Scientist: The starting design is an antibody Fv against a polymerase nucleotidyl transferase domain-containing protein from the Terrabacteria group.

The target is: MDPIVGDRLEEVAALCRAANIRRLDLFGSAALGTVDPETSDLDYVVDLGEYEPGVAMRYLRFAEALGTLFGRAVDLGTVPSIKDPTFKAEVDRTSRRIFGEQ

The Fv is: VH: EVQLVESGGGLVRPGRSLRLSCTVSGFTSRTYIISWVRQAPGKGLEWISFIAKLRYIVTKEYAASVKGRFTISRDDSKNIAYLQMNSLKTEDTAVYYCTRFMFTASPGGVKIAMDVWGQGTTVTVSS VL: DIQMTQSPSSLSASVGDRVTITCRTSQDISDDLAWYQQKPGKAPKLLIFDASNLQTGVPSRFSGSGSGTVFTLTISSLQPEDFAAYYCQQYENSPFTFGQGTRLEIK

In silico complex, binder last:
């Protein structure tokens, strides 16, 4: 796990608790420790729990909070929104749980 | 400067369809949300729909008064959001505004409000 | 749906008066409340977001307060341009309902 994320795990956890996030995984270059400080986005998969009314705003508020925390673009997906099998296999292979139960 | 311009309003008979457009110009935040709000003559404001699109998720929401009849969509290559209005009723007569939700950093975290409004386009549904 | 009730529905006031408009919600919305001003024939304009934050370019005579279920908009010294309709709106949960409006008229 790249230190850019690894050094801030408690701050990420605080954002997750505030947004009532069930689980958050990191994948891609940040999970592998290969972040380019100049160009890499931080890639996450979030489990928002129940898809009740208001979930869209909860997702959007959380995405913006993560981007503000790291001062850089973040890509925030959900498991149901990842459709491409090759991309899904990469997420499954590289992902690391950073918040929530296994 | 972000600007929103609505178009496509007009006079239509009940049961017909109309498509409104909202053209977005200027700088936008990294999170892009367009909403539609209407105001019937002499009445207050009614939120009716929004669309949000991020890399992995597209979310649409509708007020009960229009759900099943109206469809919100967007064409990012043209910076246009659309409101397709089907099965129009006389109670759909209103000025229709498109709006943008703002995302700003502030004390207490990320905030959301409708900070940019278009001038509105008038839809009249009558026999 | 979260019901939004403004009071009063209308009021008359004079230039220089202090005016308070109240918005009550049917459930706790934390501070996810905005206030808008609308002049006849014009689009609404954002005044206050997150209950108390003044939007850029809005005069400091406007202020907002409250959290949970009761919120207020205060105009500390009315100016001629402040005679308009005022709306509260919650954005805690969809549908993002508005109050019925308050018409502020010149006395």
């Amino acid at each position: 796990m790249d230190p850019i994320v690894g050094d801030r795990l408690e701050e990420v956890a605080a954002l997750c608790r505030a947004a009532n996030i069930r689980r958050l995984d990191l994948f891609g270059s940040a999970a592998l420790g290969t972040v380019d400080p100049e160009t890499s986005d931080l890639d996450y998969v979030v489990d928002l729990g129940e898809y009740e009314p208001g979930v869209a705003m909860r997702y959007l508020r959380f995405a913006e909070a993560l981007g503000t925390l790291f001062g850089r673009a973040v890509d925030l997906g959900t498991v149901p929104s990842i459709k491409d099998p090759t991309f899904k296999a990469e997420v499954d292979r590289t992902s690391r749980r950073i918040f929530g139960e296994q | 400067e972000v600007q929103l311009v609505e178009s496509g309003g007009g006079l239509v008979r009940p049961g017909r369809s109309l498509r409104l457009s909202c053209t977005v110009s200027g700088f936008t935040s990294r999170t892009y949300i367009i909403s539609w709000v209407r105001q019937a003559p002499g009445k207050g404001l009614e939120w009716i729909s929004f669309i949000a699109k991020l890399r992995y998720i597209v979310t649409k929401e509708y007020a009960a008064s229009v759900k099943g009849r109206f469809t919100i969509s967007r064409d990012d290559s043209k910076n246009i959001a659309y409101l397709q209005m089907n099965s129009l009723k006389t109670e759909d007569t209103a000025v229709y505004y498109c709006t943008r939700f703002m995302f700003t950093a502030s004390p207490g975290g990320v905030k959301i409000a409708m900070d940019v409004w278009g001038q509105g386009t008038t839809v009249t549904v009558s026999s | 749906d979260i019901q939004m009730t403004q009071s009063p529905s209308s009021l008359s006031a004079s230039v220089g008066d202090r005016v308070t408009i109240t918005c009550r919600t049917s459930q706790d919305i934390s501070d996810d409340l905005a206030w808008y001003q609308q002049k006849p024939g014009k689009a609404p304009k954002l005044l206050i977001f997150d209950a108390s934050n003044l939007q850029t370019g809005v005069p400091s005579r406007f202020s907002g307060s409250g959290s949970g279920t009761v919120f207020t908009l205060t105009i500390s010294s009315l100016q001629p341009e402040d005679f308009a309709a005022y709306y509260c709106q919650q954005y805690e949960n969809s549908p993002f309902t508005f109050g019925q409006g308050t018409r502020l008229e010149i006395k």

How does it sit?

Colleague: It has no reliable placement on the target, so there are no contacts to describe. Every structure and every verdict on binding here is computed rather than measured. Numbering runs sequentially along each chain.

Scientist: What does VL D32E, in CDR-L1, do?

Colleague: The aspartate has no known partner, and predicted affinity is essentially unchanged. Glutamate offers the same charge with more reach, but the Fv still finds no settled position. The starting design remains the incumbent.

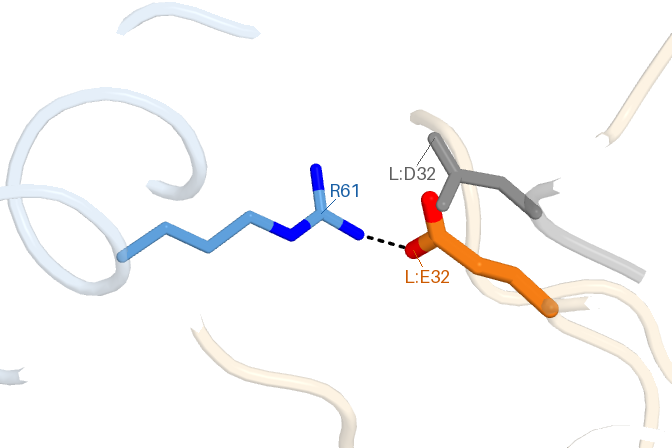
VL D32E beside target R61, with the old side chain in gray, the new one in orange and the target in blue. These views use one predicted model apiece and draw its polar contacts as dashes; the text follows the consensus of the predictions, so the two can differ.

Scientist: And VH F50G, L54I and T59G together, in CDR-H2?

Colleague: None of the three has contacts to go on. Predicted affinity is lower, and the placement stays uncertain. Two glycines remove side chains and may loosen the loop, though that is only a guess.

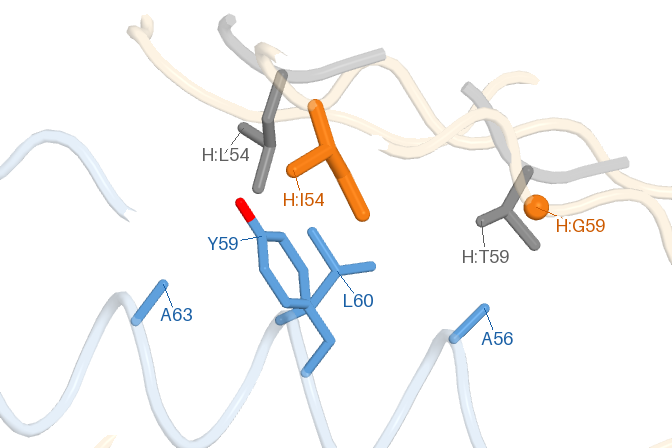
VH L54I and T59G with target A56, Y59, L60 and A63.

Scientist: What about VH Y56F, in the same loop?

Colleague: This tyrosine has no assigned partner either. Removing its hydroxyl leaves predicted affinity about level. With the Fv still unplaced, that says little about the hydroxyl's worth in a formed interface.

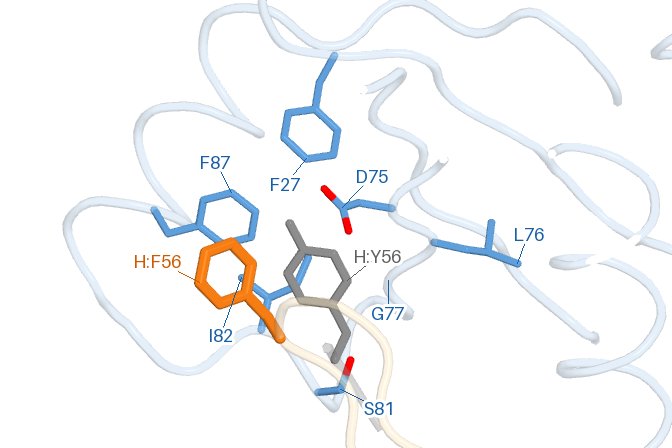
VH Y56F among target F27, D75, L76, G77 and F87.

Scientist: How does VH L54R fare?

Colleague: It replaces a CDR-H2 leucine with no defined contacts. Predicted affinity is higher, and this design becomes the incumbent. The Fv now has a definite position, with the arginine lying against target Y59 and A63 and hydrogen-bonding to the backbone of target V74. Its long stem probably covers the helix surface much as leucine could, while its tip reaches a polar partner that leucine cannot use.

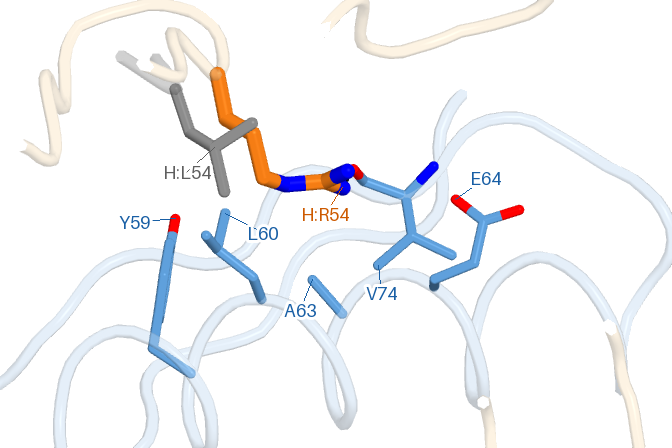
VH L54R with target Y59, L60, A63, E64 and V74.

Scientist: What happens with VH R30Y and I33L, in CDR-H1?

Colleague: In the incumbent, VH R30 forms a salt bridge with target E64, and VH I33 grazes target L60. The pair lowers predicted affinity, and the placement becomes uncertain again. Losing the charge pair is a plausible cause, but the leucine's share cannot be separated.

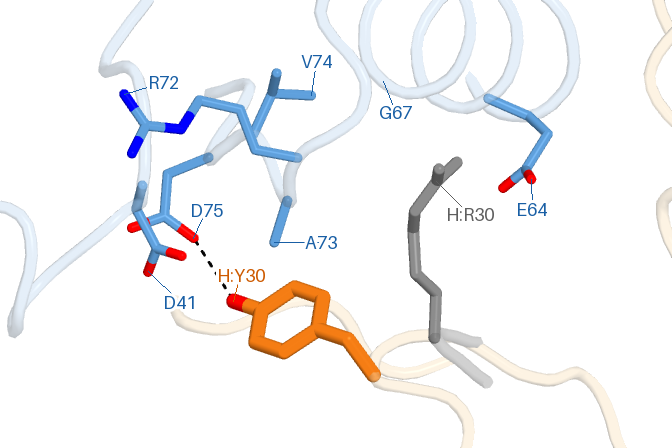
VH R30Y with target E64, R72, V74 and D75.

Scientist: Suppose VH Y56F comes with F103Y and I112T in CDR-H3?

Colleague: VH Y56 rests on target G77 and F87, VH F103 on target E64, and VH I112 on target M57. Predicted affinity is much lower, with no dependable binding position. Threonine is a smaller, more polar neighbour for methionine, and the two rings lose or gain a hydroxyl. Disturbing three contact points at once may be too much.

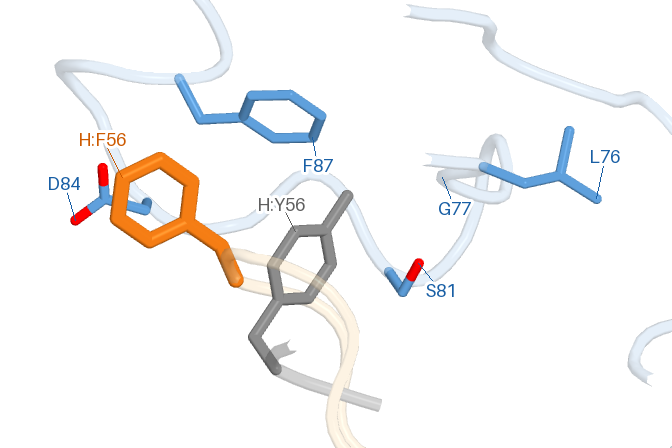
VH Y56F with target L76, G77, S81 and F87.

Scientist: And VH R54T with VL N93S and F96V?

Colleague: VH R54 holds target Y59, A63 and the V74 backbone. In CDR-L3, VL N93 brushes target G54 and VL F96 leans on target M57. This design has lower predicted affinity and no clear placement. All three side chains shrink, so threonine presumably cannot reach the backbone partner, and valine may cover less of the methionine.

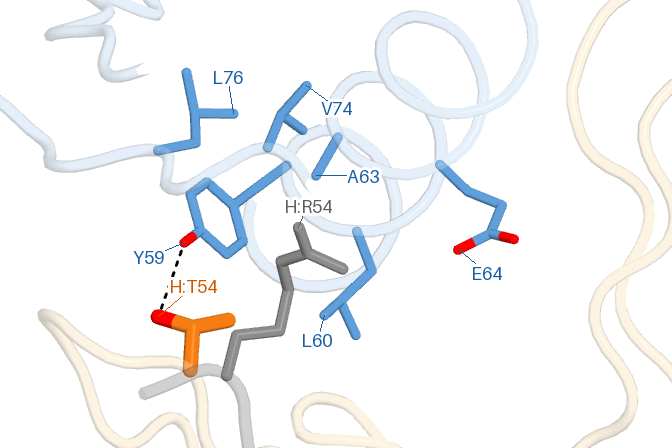
VH R54T with target Y59, A63, E64 and V74.

Scientist: What comes of VH I57V with VL Y91D?

Colleague: VH I57 touches target Y59, G77 and T78, while VL Y91 has a backbone hydrogen bond with target R61. Predicted affinity is much higher, making this the incumbent. The valine keeps target Y59 and G77 but gives up T78, and the aspartate retains the backbone bond. Target R61 also gains a backbone hydrogen bond with VH V110 and loses a salt bridge with VL D32.

A smaller, acidic residue may help that arginine settle between the CDR3 loops, or the trimmed valine may let CDR-H2 seat better. Neither change is tested alone.

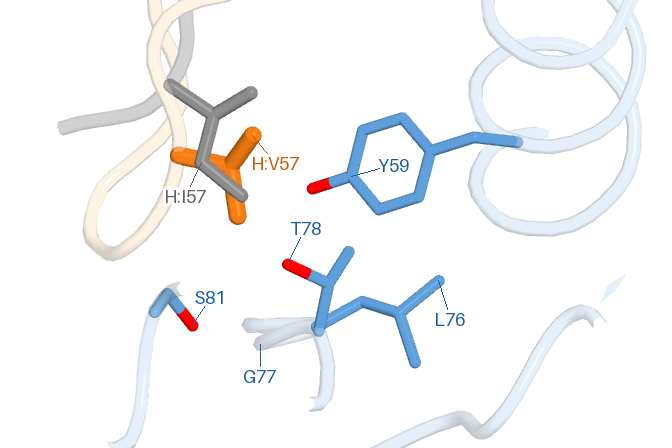
VH I57V with target Y59, G77 and T78.

Scientist: How about VH R54K and Y56L?

Colleague: VH R54 still contacts target Y59, A63 and V74. VH Y56 now nestles among target F27, D75, L76, G77 and F87 and hydrogen-bonds to target D43. With both replaced, predicted affinity is lower. Lysine lies along target Y59, L60 and A63 without the V74 bond, and leucine loses target F27 and D43. Keeping the charge at one site and the hydrophobic character at the other seems insufficient, perhaps because both hydrogen bonds disappear.

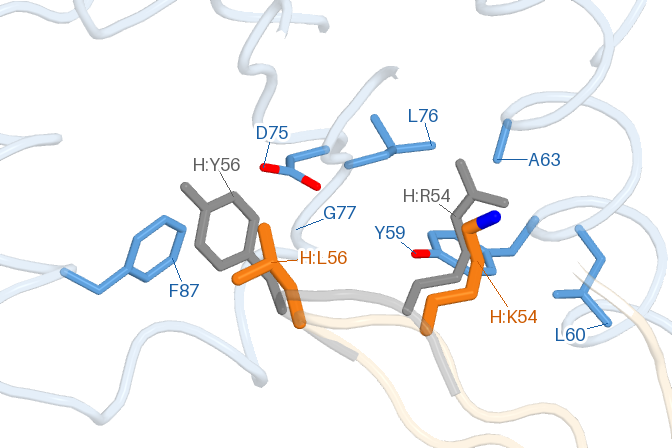
VH R54K and Y56L with target Y59, L60, A63, D75, L76, G77 and F87.

Scientist: What do VH A52S, R55K and A105P do together?

Colleague: VH A52 sits against target L60, VH R55 makes a salt bridge with target D75, and VH A105 has no lasting contact. Predicted affinity comes out higher, so all three enter the incumbent. Serine and lysine keep the same partners, and proline stays clear of the target. Meanwhile VH R54 trades its bond to target V74 for a salt bridge with target E64. That pairing may help, as might a stiffer CDR-H3, but no single change can take the credit.

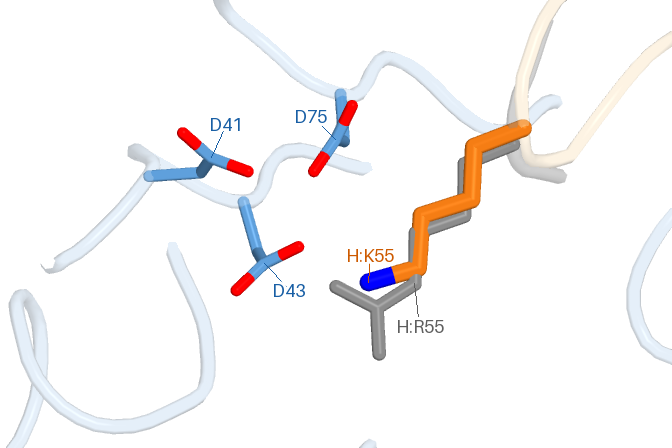
VH R55K with target D41, D43 and D75.

Scientist: What if the change is VH R54D alone?

Colleague: That removes the arginine lying over target Y59 and A63 and paired with target E64. The result is lower predicted affinity. Aspartate makes only a hydrogen bond to target Y59, and neighbouring VH K55 loses its salt bridge with target D75. A short, negative side chain probably suits this acidic neighbourhood poorly and unsettles the loop.

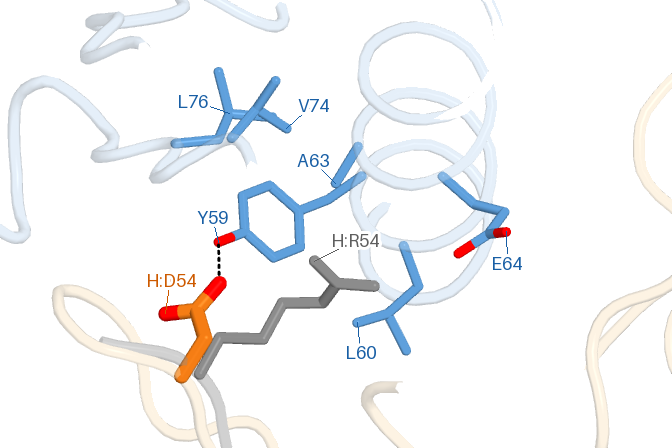
VH R54D with target Y59, A63, E64 and V74.

Scientist: Does VH I33V matter?

Colleague: The isoleucine only skims target L60, and predicted affinity hardly moves. Valine loses that touch, which suggests it contributes little. The incumbent stays.

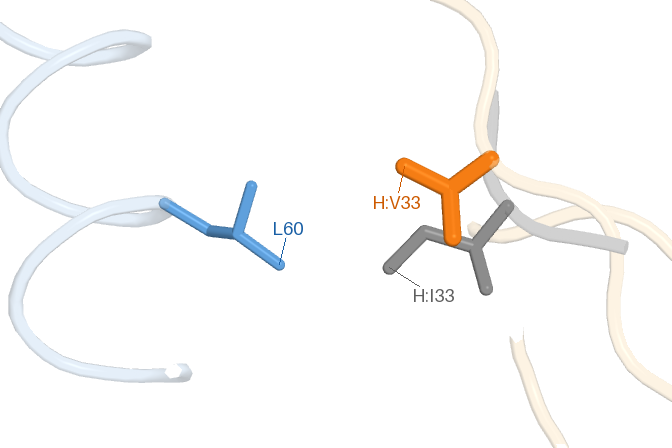
VH I33V near target L60.

Scientist: And VH F50V, R54P and F103Q?

Colleague: VH F50 covers target M57 and L60, VH R54 engages target Y59, A63 and E64, and VH F103 lies against target L60 and E64. Predicted affinity is far lower, and the Fv loses its defined position. Two rings around target L60 vanish along with a salt bridge, and proline may distort CDR-H2. Any of these could contribute.

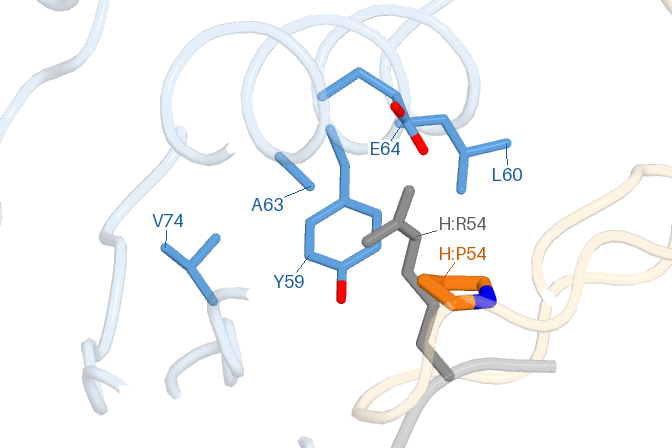
VH R54P, laid onto the incumbent's pose, with target Y59, L60, A63 and E64.

Scientist: What about VL N53T, in CDR-L2?

Colleague: The asparagine has no persistent partner on the target. Predicted affinity stays about the same, and threonine finds no partner either, as expected for a position outside the interface.

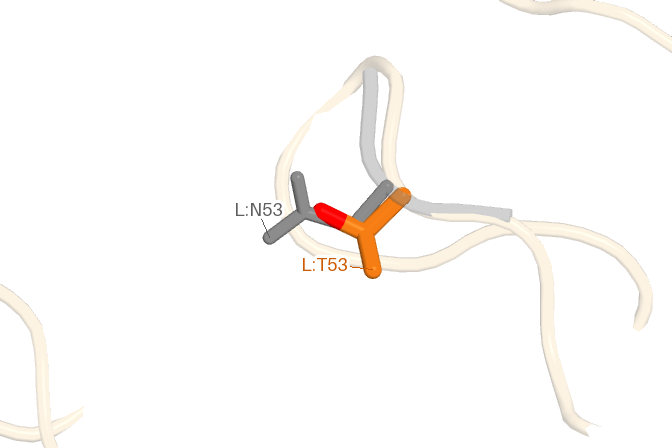
VL N53T, with no target residue close enough to draw.

Scientist: How does VL S94A, in CDR-L3, turn out?

Colleague: The serine makes glancing contact with target M57. There is no real shift in predicted affinity, and alanine touches the methionine just as lightly. VH R54 regains its bond to the target V74 backbone, without evident benefit. The incumbent is kept.

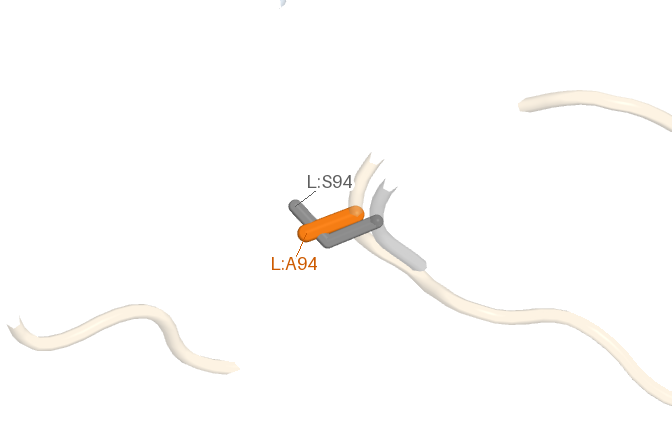
VL S94A, with no target residue within drawing range.

Scientist: And VL E92L, nearby?

Colleague: The glutamate has a backbone hydrogen bond with target R61. Predicted affinity holds steady, so the incumbent stands. Leucine keeps the bond, which suggests that this position works through its main chain and can do without the negative charge.

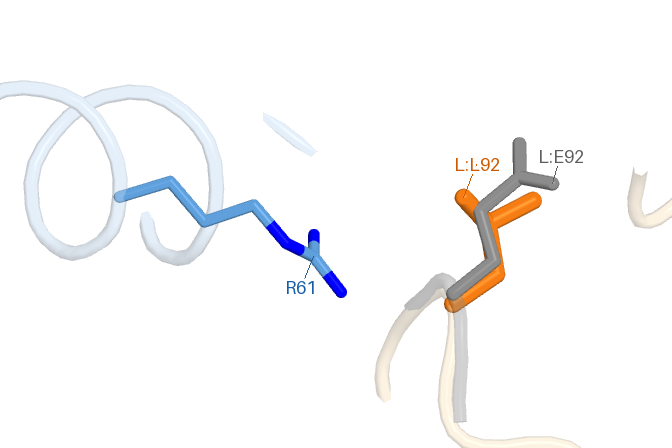
VL E92L beside target R61.

Scientist: What happens with VH I112A plus VL E92K and N93E?

Colleague: VH I112 and VL N93 both press against target M57, and VL E92 has its bond with target R61. Here predicted affinity is lower. Alanine and the new glutamate lose the methionine, while lysine keeps only a faint touch on the arginine. Thinner cover around target M57 is a likely cost. Since leucine is tolerated at VL 92, any harm from lysine would more likely reflect repulsion by target R61 than loss of the acid.

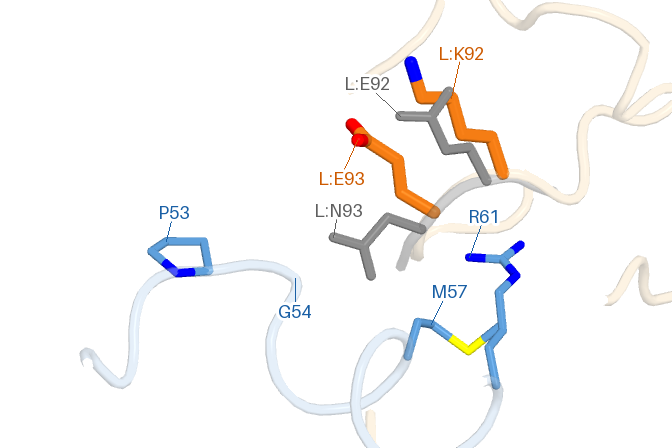
VL E92K and N93E with target P53, G54, M57 and R61.

Scientist: Which design is best overall?

Colleague: The one carrying VH A52S, L54R, R55K, I57V and A105P with VL Y91D. Its predicted affinity is much higher than the starting design's, and its modelled interface is well defined.

Its sequence is: VH: EVQLVESGGGLVRPGRSLRLSCTVSGFTSRTYIISWVRQAPGKGLEWISFISKRKYVVTKEYAASVKGRFTISRDDSKNIAYLQMNSLKTEDTAVYYCTRFMFTPSPGGVKIAMDVWGQGTTVTVSS VL: DIQMTQSPSSLSASVGDRVTITCRTSQDISDDLAWYQQKPGKAPKLLIFDASNLQTGVPSRFSGSGSGTVFTLTISSLQPEDFAAYYCQQDENSPFTFGQGTRLEIK

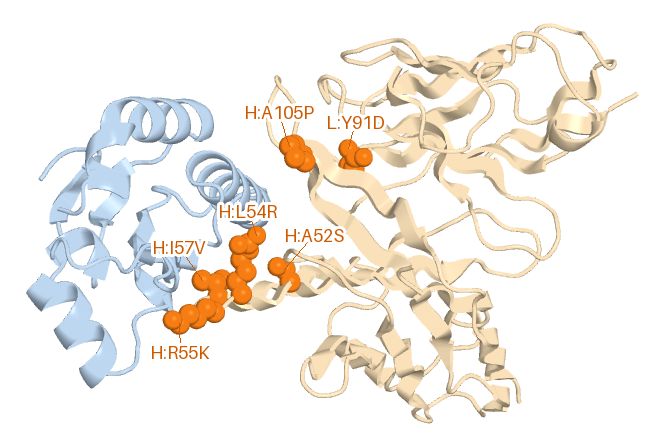
The whole final complex, with the target in pale blue, the Fv in pale orange and the side chains that differ from the start as orange spheres.

Scientist: So what does this target want from a binder?

Colleague: The predictions favor a CDR-H2 that spans the target's helix and adjoining strands. The clearest preference is arginine at VH 54, long enough to lie over target Y59 and A63 and reach E64 or the V74 backbone. Beside it, they favor a positive residue at VH 55 for target D75, tyrosine at VH 56 to fit against target F27 and F87 and bond to D43, and valine at VH 57 against target Y59 and G77.

They also favor substantial hydrophobic side chains around target M57 and L60, supplied by VH F50, F103 and I112 and VL F96. Target R61 is held by backbone hydrogen bonds with VH V110 and VL D91 and E92. Apart from VH 54, these preferences rest mostly on contacts and grouped changes, so they are less certain.

The things to avoid are a short or acidic residue at VH 54, smaller or more polar replacements around target M57 and L60, and probably a positive charge beside target R61. Conservative changes at VH 33, VL 53 and VL 94 make little predicted difference.